# Fitting a minibinder to a coral laminin G-like domain

A surface that mixes greasy and polar groups poses a chemical problem: a binder must cover the nonpolar side chains while offering partners to the charges and backbone groups between them. Here that surface belongs to the laminin G-like domain of the EGF and laminin G domain-containing protein from Acropora millepora. Every structure, and every gain, loss or tie described below, is computed rather than measured.

Target sequence: PFTFSSDDSSFVCSVGGLSSANSLSGSFVFRTYKPSGVLLKQVDGGNGFELSYMEMDVQLKVIIRNSETLLNINYQNELTKINKGNWHYVTFNISQTSFELSVGSKRETRTPAVTLPSNFFKDGLTAGGFVGCMNELIINKQKCQPNAGSRIKNVEWSGC

Starting 64-residue minibinder: MSMTHAERLEKMKEDLRELQEMLAYYEREIKNEEATSTFLRIYRLNRRENKAAIRRKRREIRAA

In silico complex, binder last:
């Protein structure tokens, strides 16, 4: 498991073959007591994606030439579930035909408005930008492992 | 002004009800036959921690 101790805590991992891939499928688990943060991102030159959470939502943003498509899973009737220290199982997929986001049993799907550019994905991803724990980050069937400089601290974290 | 004893107790009881609702949710999701092994592992962990939290909250309410 990865423990993120501050809003600036993050690591970068490399995923072989992602820069030539037609799609990106990912999954991970996380828990937090904080009201918002960034979970996973890859943004370069106005293209990419960002997974984040806030008070009642988990969101996937897909950005193509600075134009954003947003998938949002809302927990309004379940407000106390996101930042109450329980684990959330997140899966997502970005492909030419669909964008998908799942958190537990909740699911959102969007049809891309435009074609993904060539070389949309890059080999490096940033995990983090939140305070909490993440485990088993898998991208295109490969475990994301931290670079030495990205995995920074043991932190004492109740409920991790 | 800090909370009164009665207000603290009512908050504890509301917390307990929320934990019980979450337990019912996890129990329902664990029975989902389409669930992946990762989903089940995580939801069983959440259920275990949730049950422990229920036991702690009940003790706090009894001691209040």
């Amino acid at each position: 498991p990865f423990t993120f101790s501050s809003d600036d805590s993050s690591f970068v991992c490399s995923v072989g073959g992602l820069s030539s891939a037609n799609s990106l499928s990912g999954s991970f688990v996380f828990r937090t007591y904080k009201p918002s943060g960034v979970l996973l991102k890859q943004v370069d030159g106005g293209n990419g994606f960002e997974l984040s959470y806030m008070e009642m939502d988990v969101q996937l943003k897909v950005i193509i030439r600075n134009s954003e498509t947003l998938l949002n899973i809302n927990y309004q009737n379940e407000l106390t579930k996101i930042n109450k220290g329980n684990w959330h199982y997140v899966t997502f997929n970005i492909s030419q035909t669909s964008f998908e986001l799942s958190v537990g049993s909740k699911r959102e799907t969007r049809t891309p408005a435009v074609t993904l550019p060539s070389n949309f994905f890059k080999d490096g991803l940033t995990a983090g930008g939140f305070v909490g724990c993440m485990n088993e980050l898998i991208i295109n069937k490969q475990k994301c492992q931290p670079n030495a400089g990205s995995r920074i601290k043991n932190v004492e974290w109740s409920g991790c | 002004m800090s909370m009164t004893h009665a207000e603290r107790l009512e908050k504890m009881k509301e917390d307990l009800r929320e934990l019980q609702e979450m337990l019912a949710y996890y129990e329902r999701e664990i029975k989902n036959e389409e669930a992946t092994s990762t989903f089940l592992r995580i939801y069983r962990l959440n259920r275990r921690e949730n049950k422990a939290a229920i036991r702690r909250k009940r003790r706090e309410i009894r001691a209040a």

Initially, the binder's helix 2 lies against the target's Val29, Trp87, Tyr89 and Gly104 and forms a salt bridge with target Arg31. Helix 1 hydrogen-bonds to target Asn86 and Ser105. Each mutant is built from, and compared with, the best design so far, called the incumbent. All mutations are in the binder.

## 1. Glu29→Lys + Leu45→Val

Computed binding goes down with Glu29→Lys + Leu45→Val. On helix 1, Glu29 hydrogen-bonds to target Ser105, which lysine only grazes. On helix 2, Leu45 rests against target Trp87, which the shorter valine hardly reaches. Either loss could be responsible, and the starting design stays.

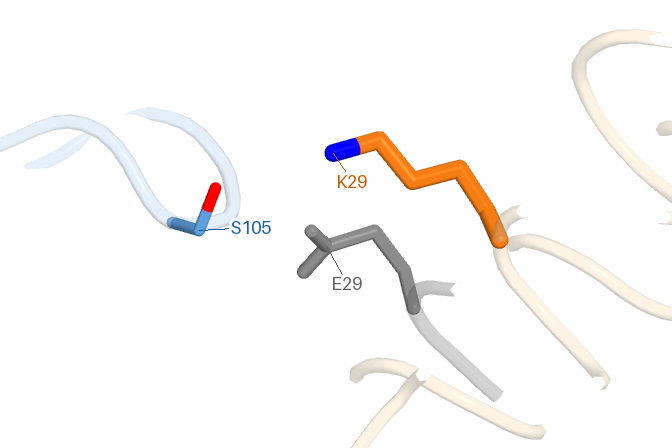
Glu29→Lys beside target Ser105, with the old side chain gray, the new one orange and target residues blue. Throughout, dashed lines are the polar contacts of just the one model drawn; the text follows the consensus of the predictions, so the two can differ.

## 2. Phe39→Leu

Phe39→Leu is favored by the calculation and becomes the incumbent. Both side chains pack from helix 2 against target Tyr89 and Gly104, so the contacts alone do not explain the gain. Perhaps leucine settles between them more easily than a rigid ring.

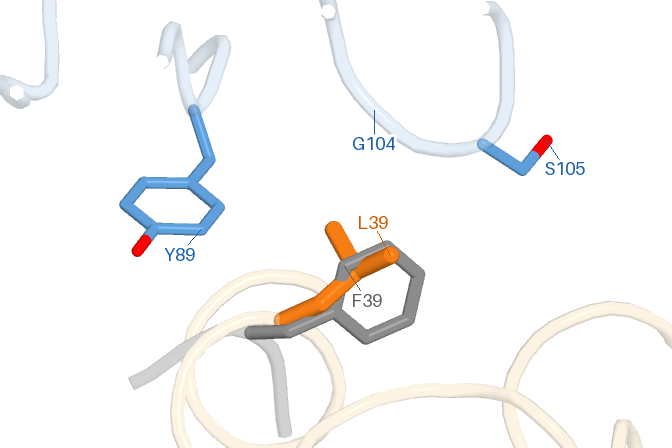
Phe39→Leu with target Tyr89, Gly104 and Ser105.

## 3. Leu45→Ile + Asn46→Gly

With Leu45→Ile + Asn46→Gly, the modelled interaction gets much weaker, and the pair is discarded. In the incumbent, both residues lie against target Trp87, and Asn46 also hydrogen-bonds to its backbone. The mutant cannot be placed reliably on the target. Glycine removes the bonding amide and tends to loosen helices, while isoleucine changes the packing shape; both may matter.

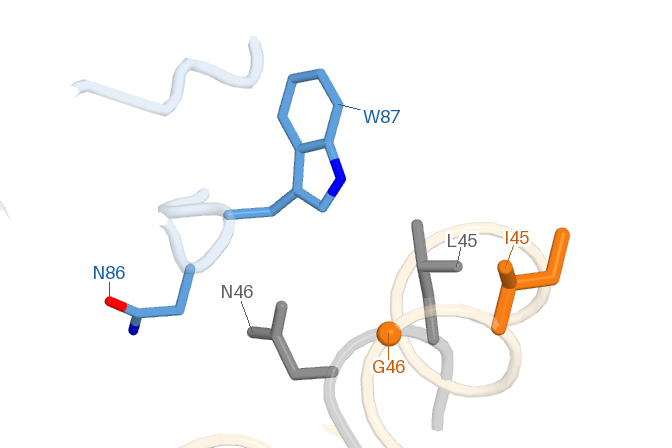
Leu45→Ile + Asn46→Gly near target Asn86 and Trp87.

## 4. Tyr43→His

Tyr43→His leaves computed binding about level, so the incumbent stands. Tyr43, on helix 2, now hydrogen-bonds to the backbone of target Ser105, whereas histidine finds no lasting partner. That bond apparently brings little net benefit.

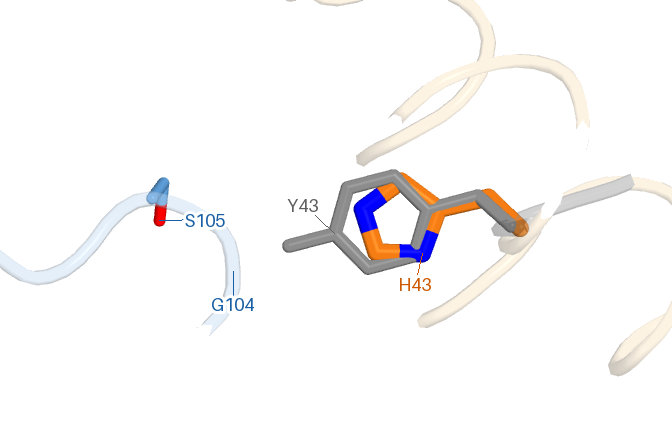
Tyr43→His near target Gly104 and Ser105.

## 5. Tyr25→Leu + Tyr43→Gln

The modelled interaction gets stronger with Tyr25→Leu + Tyr43→Gln, and both join Leu39 in the new incumbent. On helix 1, Tyr25 packs against target Thr80, while its replacement meets target Leu79, a natural nonpolar partner. Gln43 gives up the bond to target Ser105 and has no persistent contact. This mutant alone cannot divide the credit.

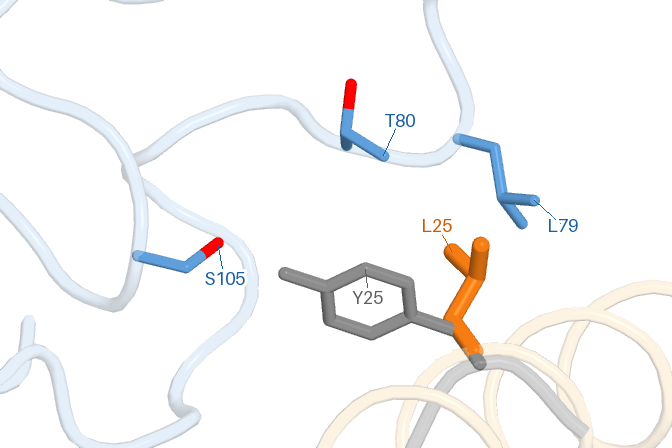
Tyr25→Leu with target Leu79, Thr80 and Ser105.

## 6. Glu18→Asp

The calculation is essentially indifferent to Glu18→Asp, which is not kept. Glu18, on helix 1, forms a salt bridge with target Lys84. The shorter aspartate lies against target Leu79 instead, and binder Leu25 loses its contact there. The bridge seems dispensable in this setting.

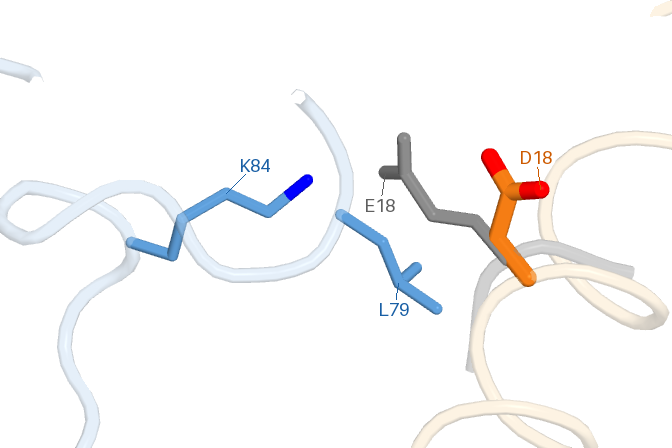
Glu18→Asp with target Leu79 and Lys84.

## 7. Leu19→Arg + Ser37→Lys

Leu19→Arg + Ser37→Lys is disfavored by the calculation and set aside. Neither original residue holds a steady contact, nor does Lys37 on helix 2. Arg19 reaches from helix 1 to hydrogen-bond with the backbone of target Lys84, but binder Met22 and Leu25 both leave target Leu79. The new bond may not repay the lost packing.

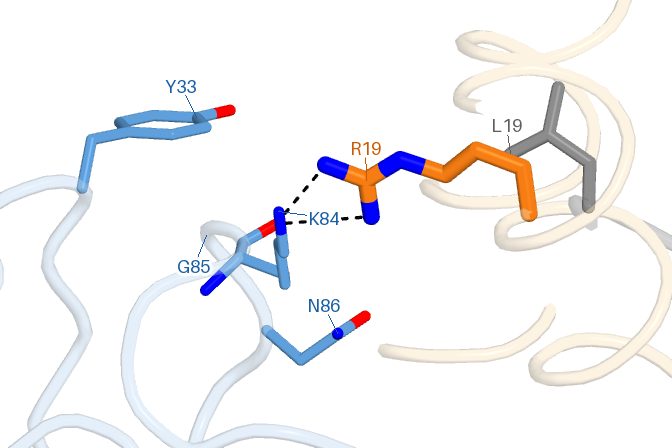
Leu19→Arg near target Tyr33, Lys84, Gly85 and Asn86.

## 8. Leu19→Arg

On its own, Leu19→Arg also sends computed binding down, so Leu19 stays. Arginine again bonds to the backbone of target Lys84, and binder Met22 and Leu25 again leave target Leu79. Met22 now meets target Thr80 and Asn86, and binder Tyr26 also packs against the latter. Arginine appears to shift helix 1 from a greasy partner toward more polar ones.

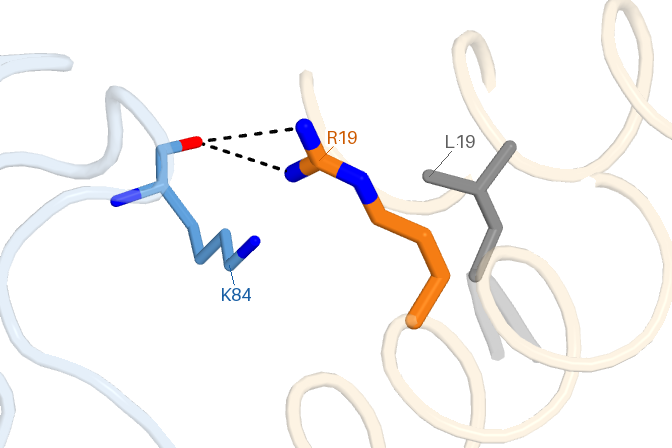
Leu19→Arg beside target Lys84.

## 9. Glu21→Gln + Glu29→Met

Glu21→Gln + Glu29→Met makes the modelled interaction weaker and is dropped. Glu21, on helix 1, packs against target Leu79, which Gln21 only brushes and binder Leu25 no longer holds. Methionine, lacking a carboxylate, loses the hydrogen bond to target Ser105. The cost cannot be assigned from this pair alone.

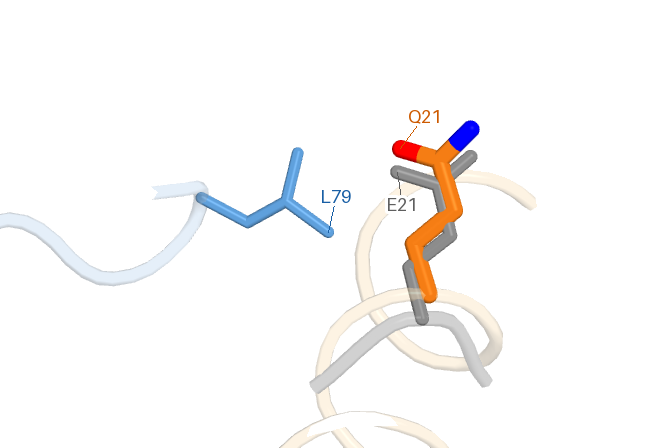
Glu21→Gln beside target Leu79.

## 10. Glu49→Tyr

The calculation disfavors Glu49→Tyr, leaving glutamate in place. Glu49, on helix 2, pairs with the positive charge of target Arg31; tyrosine lies against target Trp87 instead. Aromatic packing seems a poor exchange for that salt bridge.

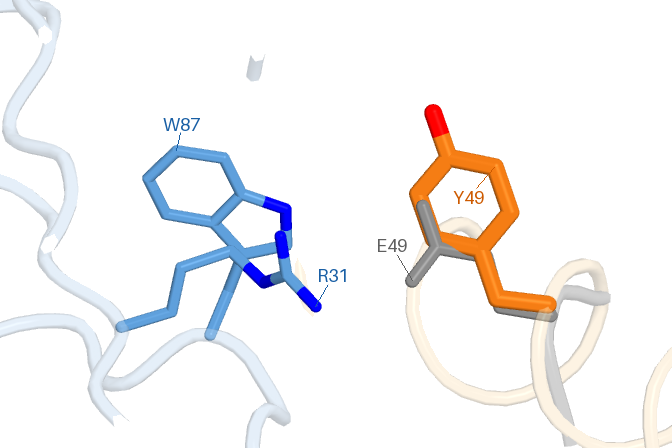
Glu49→Tyr with target Arg31 and Trp87.

## 11. Arg47→Ala

For Arg47→Ala, computed binding goes down and the incumbent holds. Neither side chain at this helix 2 position steadily touches the target. Elsewhere, binder Ile42 gains packing on target Tyr89, and binder Glu18 loses its bridge to target Lys84. The effect is presumably indirect, and the contacts do not clearly explain it.

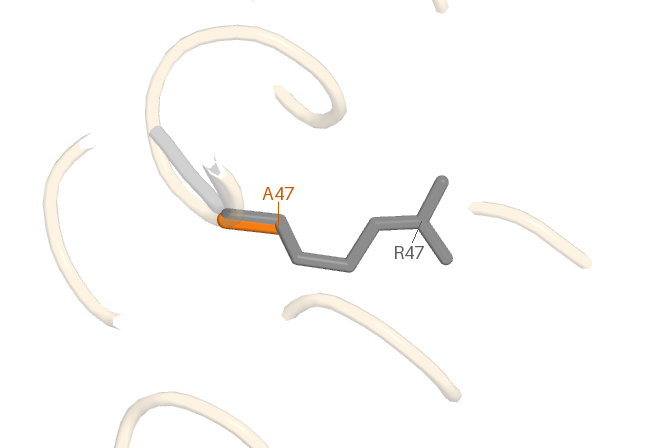
Arg47→Ala, with no target residue close enough to draw.

## 12. Leu45→Thr

Leu45→Thr drives computed binding far down and is not adopted. Leucine covers target Trp87, but threonine keeps no stable contact, and the binder sits differently on the target. A short, polar, β-branched side chain probably cannot supply the reach and nonpolar surface that suit this ring.

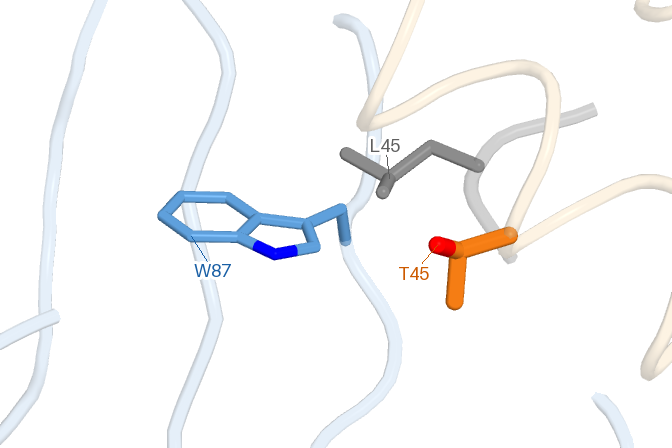
Leu45→Thr beside target Trp87.

## 13. Gln43→Tyr

The modelled interaction gets weaker with the reversion Gln43→Tyr, so glutamine stays. Where Gln43 has no regular partner, tyrosine skims target Gly104 and Ser105. Binder Leu25 loses target Leu79, and binder Glu29 loses its bond to target Ser105. This isolates a benefit of glutamine alongside Leu25, possibly because it lets helix 1 seat better.

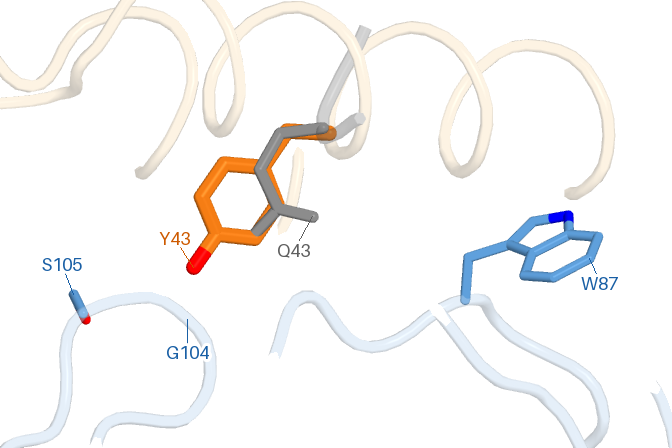
Gln43→Tyr near target Trp87, Gly104 and Ser105.

## 14. Glu21→Gln

Glu21→Gln alone makes little difference to computed binding and is not carried forward. Both side chains pack against target Leu79, suggesting that their shared shape matters more than charge. Glu29→Met thus becomes the likelier cause of the decline in mutant 9.

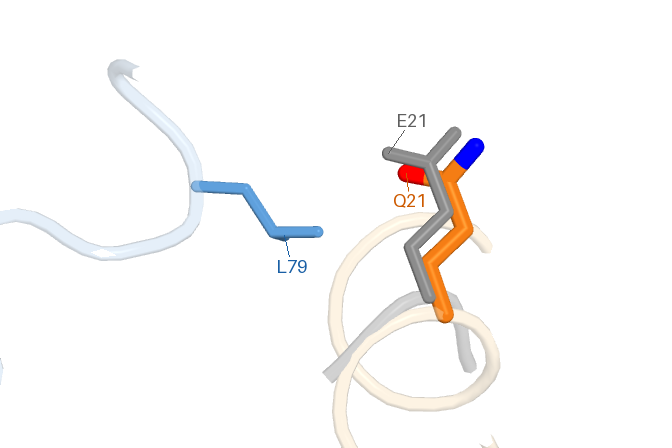
Glu21→Gln next to target Leu79.

## 15. Glu18→Asp + Gln43→Tyr

Together, Glu18→Asp + Gln43→Tyr are disfavored by the calculation, and neither is kept. Asp18 loses the bridge to target Lys84 without finding another partner. Tyr43 hydrogen-bonds to the backbone of target Ser105, yet binder Leu25 again leaves target Leu79. The single mutants point to tyrosine as the likelier burden, despite its bond.

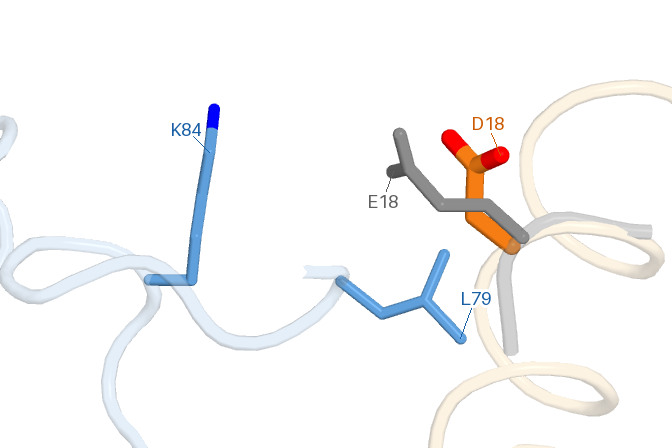
Glu18→Asp near target Leu79 and Lys84.

## 16. Leu45→Thr + Ala52→Val

With Leu45→Thr + Ala52→Val, the modelled interaction gets far weaker, and the incumbent remains. Thr45 again loses target Trp87, and the binding arrangement changes. Position 52, on helix 2, has no sustained contact as alanine or valine. Threonine alone causes a large drop, and valine offers no rescue.

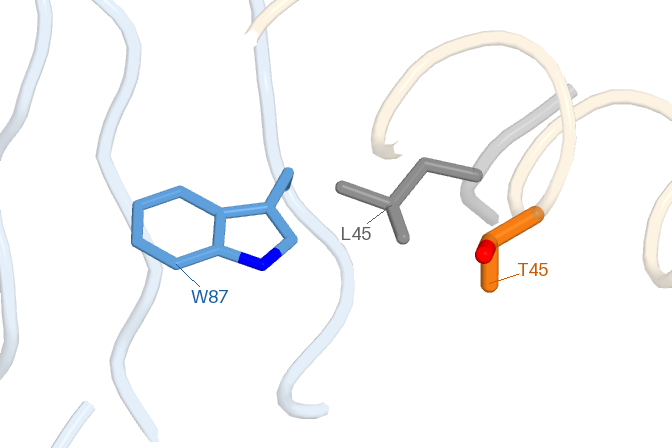
Leu45→Thr next to target Trp87.

## The resulting design

The best design is mutant 5, carrying Tyr25→Leu + Phe39→Leu + Tyr43→Gln. Its computed binding is far above that of the start, and its interface is predicted with confidence.

Final sequence: MSMTHAERLEKMKEDLRELQEMLALYEREIKNEEATSTLLRIQRLNRRENKAAIRRKRREIRAA

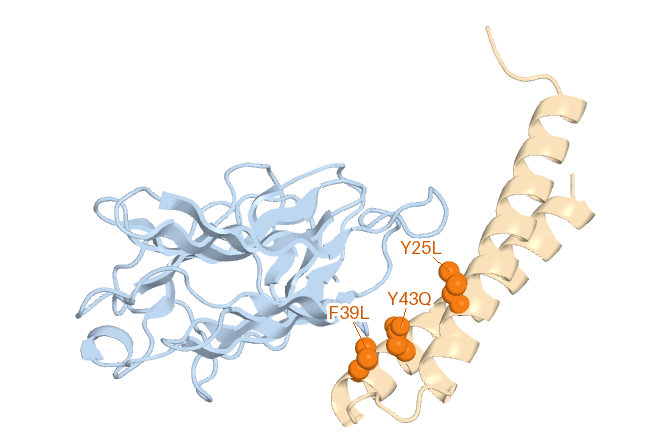
The final complex, with the target pale blue, the binder pale orange and the mutated side chains as orange spheres.

## What this target wants

The predictions favor a nonpolar face on helix 2: Leu45 and Ile42 against target Trp87, with Ile42 also meeting target Val29, and Thr38 and Leu39 against target Tyr89. Leucine is preferred to phenylalanine at 39. Polar partners surround this patch: binder Asn46 bonds to the backbone of target Trp87, Glu49 pairs with target Arg31, and Arg41 with target Glu136.

On helix 1, the favored design gathers Glu21, Met22 and Leu25 around target Leu79, while Tyr26 and Glu29 hydrogen-bond to target Asn86 and Ser105. Positions 18 and 21 each tolerate the conservative swap tested. Positions 25, 29 and 46 change only in paired mutants, so their individual roles are less certain.

The predictions argue against β-branched residues at 45, most clearly threonine, and against tyrosine at 49, arginine at 19, alanine at 47 and, alongside Leu25, tyrosine in place of Gln43. An added hydrogen bond is not favored here when it comes with lost packing on target Leu79.